# Nanobody mutations against a Shewanella homeodomain-like protein

The target is a homeodomain-like domain-containing protein from Shewanella.

Target sequence: MYPSKFDSQTLTLTAEYLAADRPFPSFQRLANKLSVTRATIYNWRATKPAFELLCQHILLKQALWNRLITEAEYQQRVARLYQV

Starting nanobody binder, numbered sequentially along its chain: QVQLQESGGGLVQPGGSLRLSCTASESIKHMLAVGWYRQISGKERELVARILLLAGSIDYSDSVKGRFTITRDNTKNTVYLQMNSLKRGDTAVYYCNALIVDGDNVASIWGQGTQVTVSS

Modelled complex:
């Protein structure tokens, strides 16, 4: 059994990071905010669907800010990401 | 488990207004998303308006943009849909939906729906 730092606050902090409009989102800054390594981020993405949802949203913000997708495409993909 | 209660549906003339309410049995500030879908008779359920609560953005379907407004009151655990300039094509059952964290997973919770009928 391995110790885990993933708790109820992890999703709240990740969401607060997503809501911060000024910083350009990065997984390294997220790892720093959560006091974990990037390797831990990868493990959580593979094992925790709610965390992966938020990480996919970060990736979409990164793509928008780097001009890899348009605002319209961003809106469409975010809507699909949260589709039930 | 989280429960959603809709209210505010009814009969209204074209051009009129209604406000729908969706009250959650738990705090909405920790949900991933909450909003409204509708089912027009003979069609699949479709998104109307949704707040992405953690990201702080709002999605509207193109058919309601400029006419409908979604808002929230975290102190009452309630999300509202203000529907203005209603058209006969807005006639549908309107459902509240919430996306919540359930352990490591995302769960989708639905209300029972409220009928909106736009008819003269």
């Amino acid at each position: 059994m391995y110790p885990s730092k993933f708790d109820s606050q992890t999703l709240t902090l990740t969401a607060e990071y997503l809501a911060a409009d000024r910083p350009f989102p990065s997984f390294q800054r997220l790892a720093n905010k959560l006091s974990v390594t990037r390797a831990t981020i990868y493990n959580w993405r593979a094992t925790k669907p709610a965390f992966e949802l938020l990480c996919q949203h970060i990736l979409l913000k990164q793509a928008l800010w780097n001009r890899l997708i348009t605002e319209a495409e961003y809106q469409q993909r975010v809507a699909r990401l949260y589709q039930v | 488990q989280v429960q959603l209660q809709e209210s505010g549906g009814g009969l209204v003339q074209p051009g009129g207004s209604l406000r729908l309410s969706c009250t959650a049995s738990e705090s909405i500030k920790h949900m991933l998303a909450v909003g409204w879908y509708r089912q027009i008779s003979g069609k699949e359920r479709e998104l109307v308006a949704r707040i992405l609560l953690l990201a702080g953005s709002i999605d509207y379907s193109d058919s309601v943009k400029g006419r409908f407004t979604i808002t929230r009151d975290n102190t009452k655990n309630t999300v509202y849909l203000q529907m203005n300039s209603l058209k006969r094509g807005d006639t549908a059952v309107y459902y509240c939906n919430a996306l919540i964290v359930d352990g490591d997973n995302v769960a989708s919770i639905w209300g029972q729906g409220t009928q909106v009928t736009v008819s003269s």

All structures and binding effects here are computed predictions that only experiments could confirm.

## Step 1: Binder positions 52 and 105

Would p.Leu52Arg + p.Asn105Asp make the binder hold the target any differently from the template, the best design so far?

Yes, more weakly, by prediction. Binder Leu52 in CDR2 rests against target Tyr82, while Asn105 in CDR3 only grazes target Pro49 and Ala50. The variant has no reliable pose. Burying new charges may be costly, but neither mutation can be singled out. The starting design remains the template.

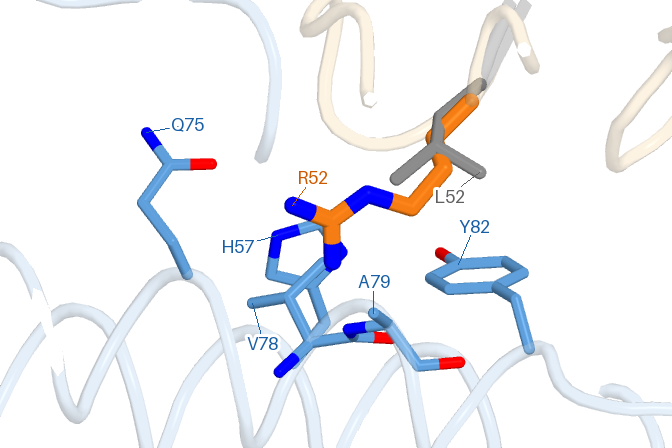
The p.Leu52Arg site is overlaid on the template's pose, with the old side chain gray, the new one orange, and target residues including His57, Val78 and Tyr82 blue. Dashes in these pictures mark polar contacts in a single prediction; some don't hold up in repeat predictions, and the text doesn't count them.

## Step 2: Binder positions 99 and 101

What happens to affinity when p.Leu99Pro + p.Val101Asn is introduced?

Predicted affinity falls. In the template's CDR3, Leu99 meets target Tyr82 and Val84, and Val101 meets target Leu11. The variant's placement is uncertain. Proline may distort the backbone, and polar asparagine may suit a leucine neighbour poorly.

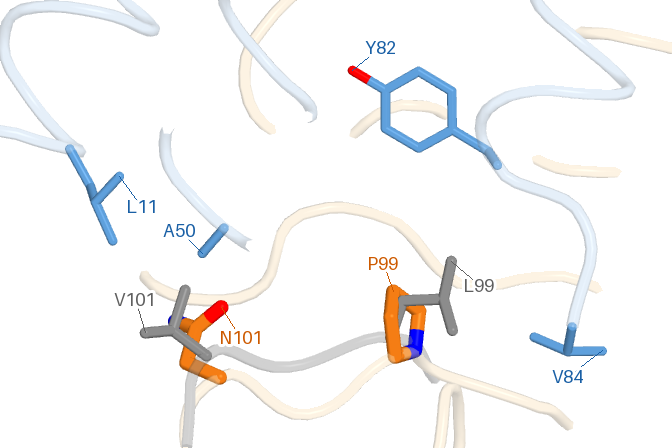
The p.Leu99Pro + p.Val101Asn variant is superimposed on the template beside target Leu11, Ala50, Tyr82 and Val84.

## Step 3: Binder positions 104 and 105

Does p.Asp104Gly + p.Asn105Trp reduce affinity for the target?

No, modelled affinity increases greatly, and this becomes the template. Binder Gly104 gives up aspartate's packing and salt bridge with target Lys48 but keeps the backbone-to-backbone hydrogen bond to target Ala50. Binder Trp105 lies against target Pro49, which asparagine hardly reaches, and binder Leu54 gains target Ile58. Aromatic rings pair well with proline, though either mutation could drive the gain.

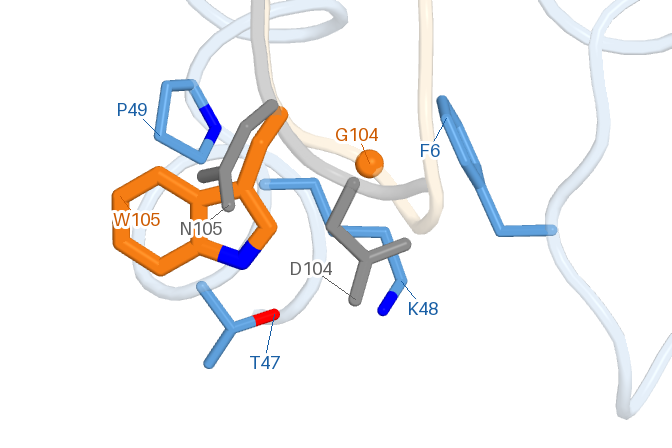
The p.Asp104Gly + p.Asn105Trp sites appear with target Phe6, Thr47, Lys48 and Pro49.

## Step 4: Binder position 99

Which label fits p.Leu99Val: beneficial, detrimental or neutral?

Detrimental, with a large predicted loss. Binder Leu99 touches target Tyr82 and Val84, and no dependable pose emerges with valine. In this template, the shorter, beta-branched side chain may fill that hydrophobic space less well.

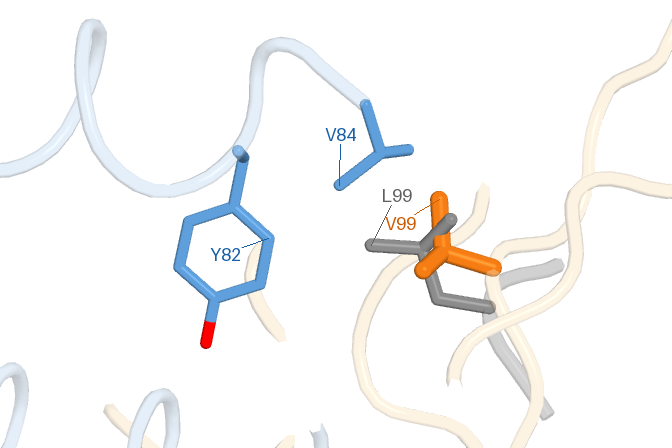
The p.Leu99Val site is shown with target Tyr82 and Val84.

## Step 5: Binder positions 30 and 32

Is binding lower or higher after p.His30Gln + p.Leu32Tyr?

Much lower, as computed. In CDR1, His30 contacts target Ser8 and Thr12, hydrogen-bonding to the latter, while Leu32 sits against target Ala50 and Leu54. The variant cannot be placed reliably. Glutamine may disturb the polar contact, or tyrosine may crowd the interface.

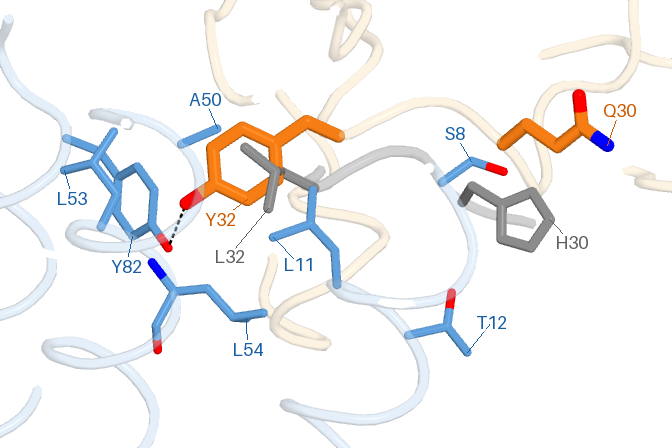
The p.His30Gln + p.Leu32Tyr sites appear with target residues including Ser8, Thr12, Ala50 and Leu54.

## Step 6: Binder position 104

Is the p.Gly104Leu variant better, worse or tied with the template?

Far worse in predicted binding. Binder Gly104 hydrogen-bonds through its backbone to target Ala50, and leucine leaves the binding arrangement unresolved. This part of CDR3 probably benefits from glycine's small size or backbone freedom.

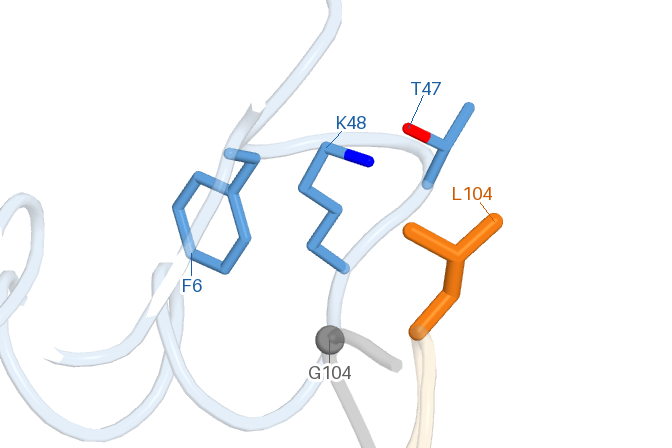
The p.Gly104Leu site is drawn with target Phe6, Thr47 and Lys48.

## Step 7: Binder positions 54 and 106

Would p.Leu54Val + p.Val106Leu bind any differently from the template?

Yes, it is expected to bind far more weakly. Binder Leu54 in CDR2 reaches target Ala15, His57 and Ile58, and Val106 in CDR3 meets target Ala50. The variant yields no trustworthy pose. Both mutations preserve hydrophobic character, suggesting that shape matters at one or both sites.

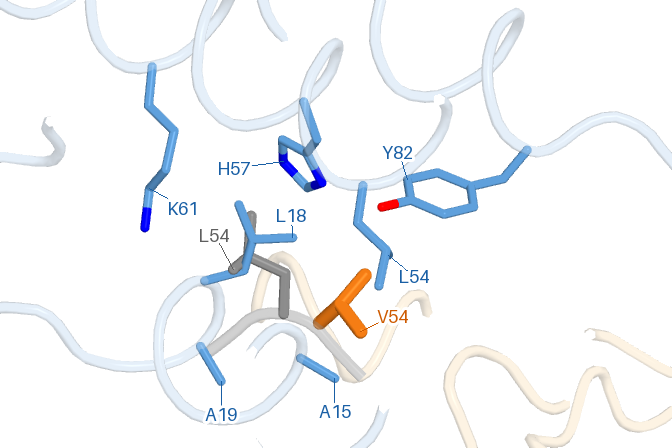
The p.Leu54Val site appears with target residues including Ala15, Leu54 and His57.

## Step 8: Binder positions 52 and 105

What happens to affinity with p.Leu52Tyr + p.Trp105Phe?

Computed affinity rises, and both mutations enter the template. Binder Tyr52 keeps leucine's contacts with target His57 and Tyr82 and adds Val78, while binder Phe105 stays against target Pro49. The pose shifts: binder Ala55 now meets target His57 and forms a backbone hydrogen bond to target Lys61, and binder Ser57 hydrogen-bonds to target Tyr74.

In exchange, binder Leu32, Ala33 and Tyr37 lose their packing against target Ala50, Tyr82 and Val84, respectively. The broad ring of Tyr52 may fill its site better, but this step does not isolate it.

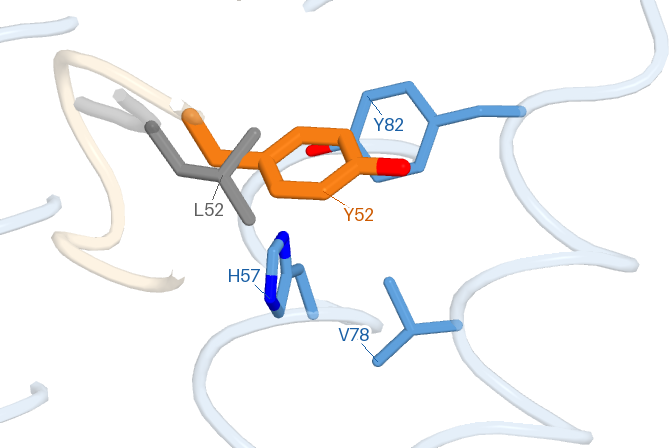
The p.Leu52Tyr site is shown with target His57, Val78 and Tyr82.

## Step 9: Binder position 106

Does p.Val106Asp reduce the binder's affinity?

Yes, predicted affinity drops sharply. Binder Val106 lies against target Ala50, whereas the aspartate variant has no well-defined pose. Alanine's methyl group probably offers a carboxylate nothing to replace the water it must shed.

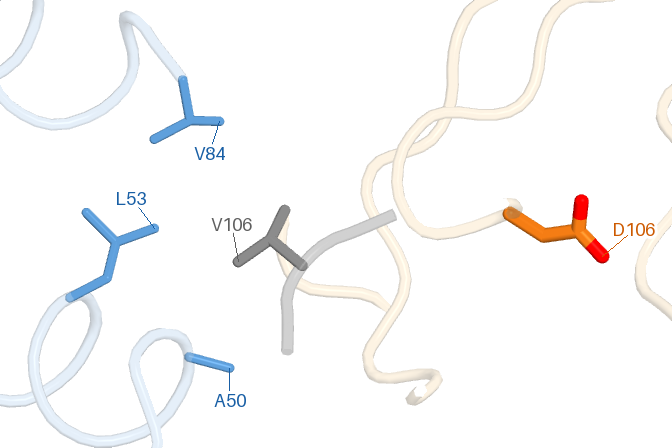
The p.Val106Asp variant is overlaid on the template near target Ala50, Leu53 and Val84.

## Step 10: Binder positions 55 and 99

Is p.Ala55Val + p.Leu99Val beneficial, detrimental or neutral?

Neutral by prediction, so the template stays. Binder Val55 in CDR2 keeps the contact with target His57 and the backbone hydrogen bond to Lys61, and now also leans on that lysine. Binder Val99 still reaches target Tyr82. Binder Leu32 and Val106 gain target Leu53 and binder Ala33 regains target Tyr82, while binder Ser57 loses its bond to target Tyr74.

The contrast with step 4 suggests that either the shifted pose tolerates Val99 or Val55 compensates for it.

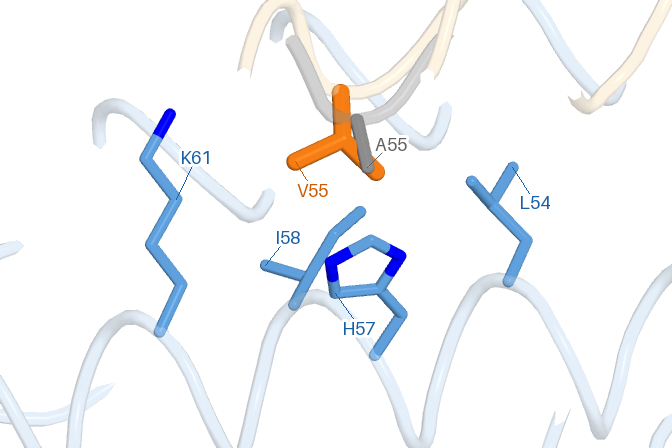
The p.Ala55Val site appears with target Leu54, His57, Ile58 and Lys61.

## Step 11: Binder position 52

Is binding lower or higher after p.Tyr52Lys?

Modelled binding is far lower. Binder Tyr52 spans target His57, Val78 and Tyr82, and lysine gives no convincing pose. A flexible, charged chain is probably a poor substitute for a ring on this largely nonpolar patch.

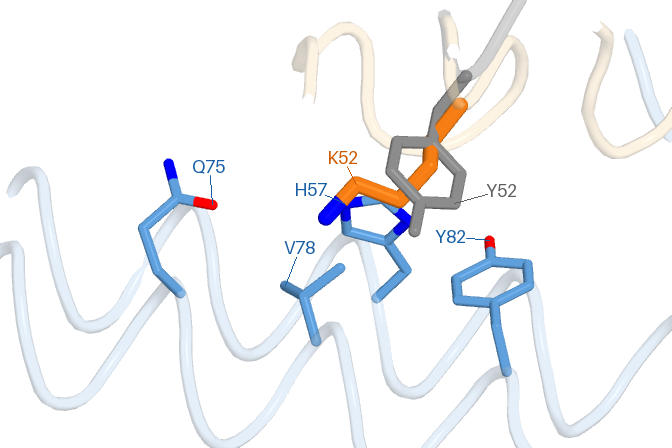
The p.Tyr52Lys variant is superimposed on the template beside target His57, Gln75, Val78 and Tyr82.

## Step 12: Binder positions 54 and 58

Is p.Leu54Phe + p.Ile58Gln better, worse or a tie?

Worse, according to the prediction. Binder Phe54 keeps leucine's contact with target Leu54 and adds target Ala15, and binder Leu32 regains target Ala50. Also in CDR2, Ile58 brushes target Gln75, whereas Gln58 has no lasting partner on the target. These contacts do not explain the loss.

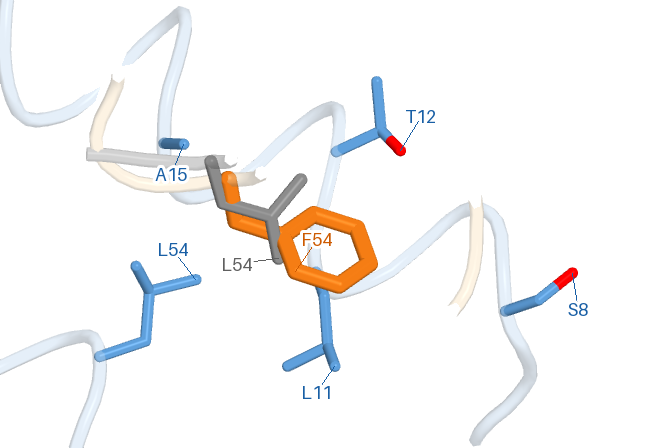
The p.Leu54Phe site is drawn with target residues including Leu11, Ala15 and Leu54.

## Step 13: Binder position 57

Would p.Ser57Gly bind any differently from the template?

Yes, it is predicted to bind more strongly, and it becomes the template. Binder Ser57 in CDR2 hydrogen-bonds to target Tyr74, while glycine makes no persistent target contact, so the contacts do not account for the gain. Glycine may let the loop adopt a more comfortable backbone shape.

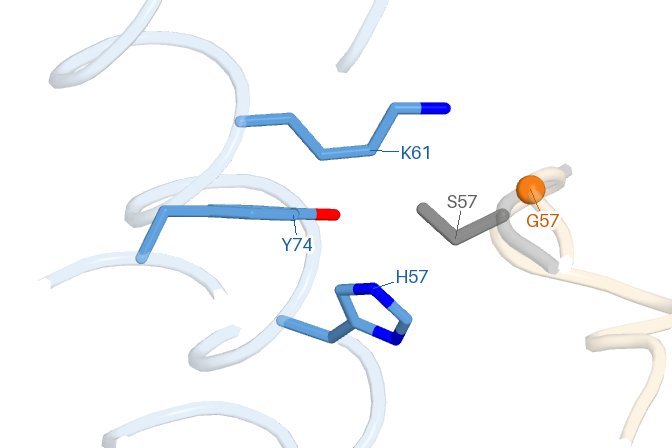
The p.Ser57Gly site is shown with target His57, Lys61 and Tyr74.

## Step 14: Binder positions 52 and 54

What happens to affinity when the binder carries p.Tyr52Val + p.Leu54Val?

Expected affinity falls steeply. Binder Val52 retains target His57 and Tyr82 but misses Val78, and binder position 54 trades target Leu11 and Leu54 for His57 and Ile58. Binder Ala55 also loses target His57. New packing elsewhere, against target Thr12 and Tyr82, apparently cannot make up for the shorter side chains.

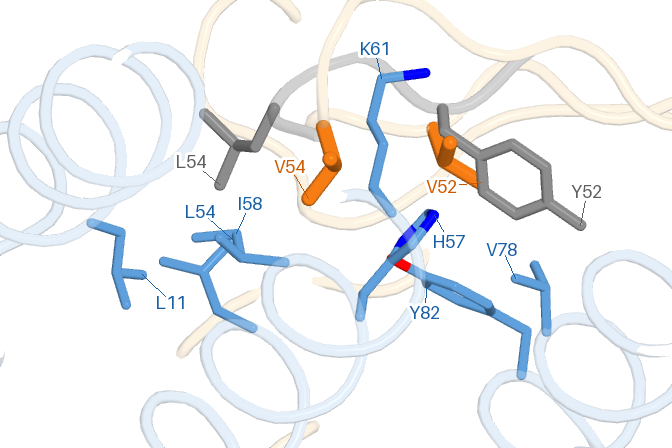
The p.Tyr52Val + p.Leu54Val sites appear with target residues including Leu11, Leu54, His57, Val78 and Tyr82.

## Step 15: Binder position 55

Does p.Ala55His reduce affinity for the target?

Yes, computed affinity decreases greatly. Binder His55 keeps the backbone hydrogen bond to target Lys61 but loses alanine's packing against target His57. The binder repositions, its Leu54 leaving target Leu54 for Ala15 and Ala19. The imidazole ring may be too bulky for the space alanine occupies.

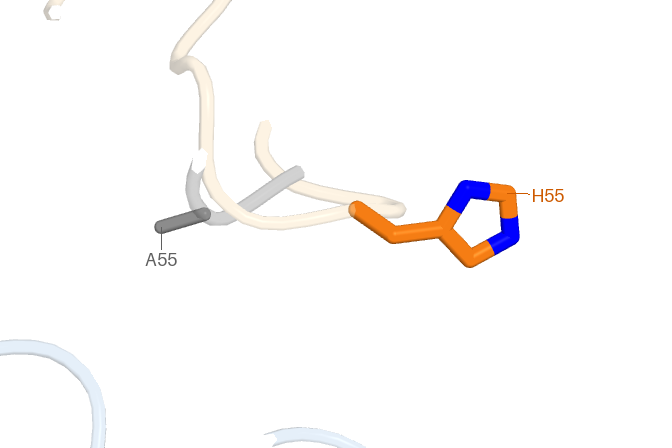
The p.Ala55His site is shown with the template laid onto the variant's pose and no target residue close enough to draw.

## Step 16: Binder positions 52 and 55

Which describes p.Tyr52His + p.Ala55Leu: beneficial, detrimental or neutral?

Strongly detrimental, as modelled. Binder His52 holds target His57 and Tyr82 but loses Val78. Binder Leu55 keeps alanine's interactions and adds target Ala15, Leu54 and Ile58. Binder Ala33 gains target Tyr82, and framework Tyr37 and Trp110 gain target Val84. Losing tyrosine's fit or accommodating leucine may cost more than the extra packing returns.

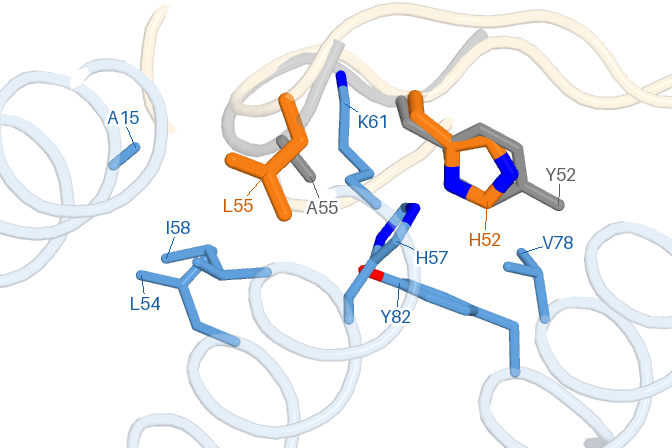
The p.Tyr52His + p.Ala55Leu sites are drawn with target residues including His57, Ile58, Lys61, Val78 and Tyr82.

## Step 17: Binder position 104

Is binding lower or higher after p.Gly104Met?

Predicted binding is much lower. Binder Met104 loses glycine's backbone hydrogen bond to target Ala50 and only skims target Thr47, Lys48 and Pro49. Binder His30, Leu54 and Phe105 also lose their packing against target Ser8, Leu54 and Pro49, respectively. As in step 6, a large side chain here seems to keep the loop from seating closely.

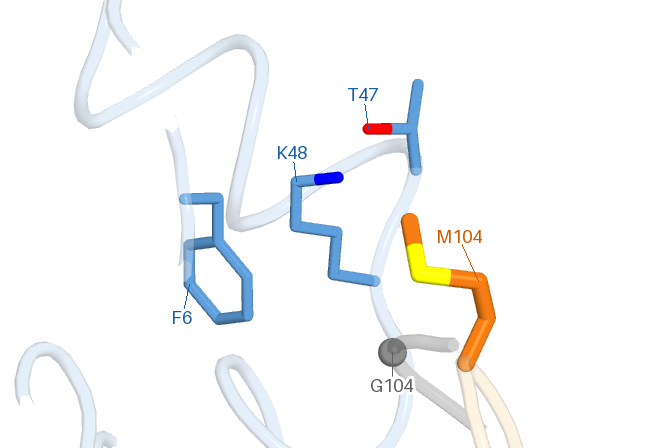
The p.Gly104Met site appears with target Phe6, Thr47 and Lys48.

## Step 18: Binder positions 52 and 104

Does p.Tyr52Ile + p.Gly104Asp come out better, worse or tied?

Far worse, by prediction. The template's Tyr52 covers target His57, Val78 and Tyr82, and its Gly104 bonds to target Ala50, but the variant's contacts cannot be assigned reliably. Removing the ring, restoring the original aspartate, or both may be responsible.

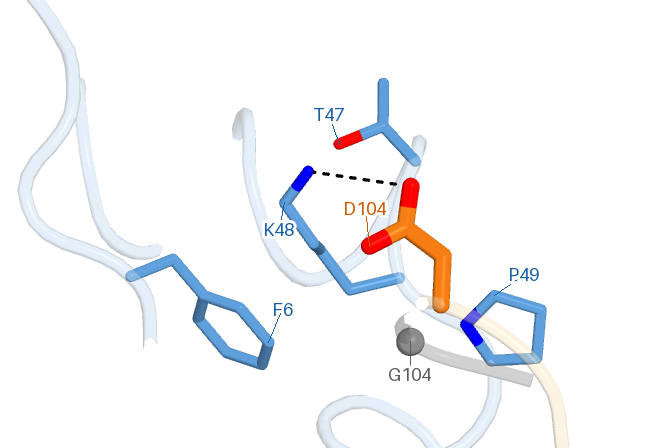
The p.Gly104Asp site is shown with target Phe6, Thr47, Lys48 and Pro49.

## Step 19: Binder position 32

Would p.Leu32Tyr bind any differently from the template?

Yes, far more weakly, as computed. Binder Leu32 only lightly touches target Ala50, Leu53, Leu54 and Tyr82, yet tyrosine leaves no credible pose. Light contact need not mean spare room, and this hydrophobic space may not accept a larger ring with a hydroxyl group.

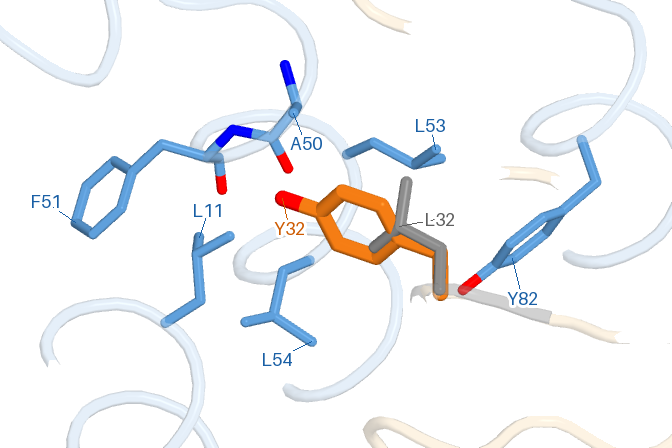
The p.Leu32Tyr variant is overlaid on the template among target residues including Ala50, Leu53, Leu54 and Tyr82.

## The resulting design

The best design is the template from step 13. It carries p.Leu52Tyr + p.Ser57Gly + p.Asp104Gly + p.Asn105Phe, has a confidently modelled interface, and is predicted to bind far better than the starting nanobody.

Final sequence: QVQLQESGGGLVQPGGSLRLSCTASESIKHMLAVGWYRQISGKERELVARIYLLAGGIDYSDSVKGRFTITRDNTKNTVYLQMNSLKRGDTAVYYCNALIVDGGFVASIWGQGTQVTVSS

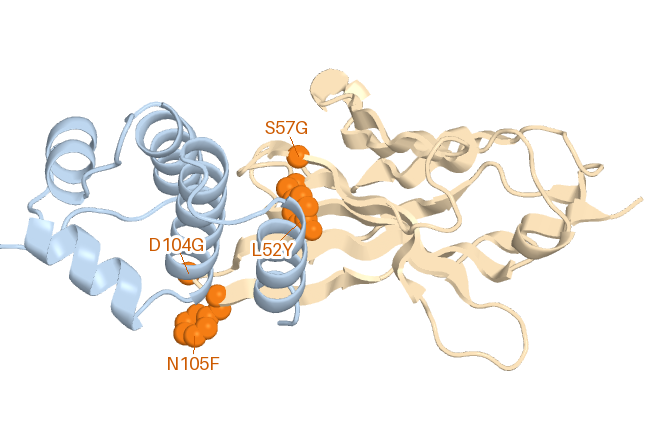
The whole final complex shows the target in pale blue and the binder in pale orange, with side chains that differ from the start as orange spheres.

## What this target wants from a binder

In CDR2, the predictions favor tyrosine at position 52, spread across target His57, Val78 and Tyr82, and leucine at 54, against target Leu11 and Leu54, although position 54 is never varied alone. A small residue at 55 fits against target His57 while its backbone bonds to target Lys61. Glycine is preferred to serine at 57, even at the cost of a hydrogen bond.

In CDR3, they favor glycine at 104, with its backbone bonded to target Ala50, next to an aromatic ring at 105 on target Pro49, though the ring's contribution is not isolated. Binder Leu99, Val101 and Val106 together supply aliphatic packing for target Leu11, Ala50, Tyr82 and Val84. In CDR1, the favored design retains Leu32 and the hydrogen bond from His30 to target Thr12.

The predictions argue against lysine at binder position 52, aspartate at 106, tyrosine at 32, histidine at 55 and bulky side chains at 104. Shortening Leu99 is risky and depends on context. Overall, they favor closely fitted hydrophobic and aromatic side chains with well-placed loop glycines over simply adding contacts.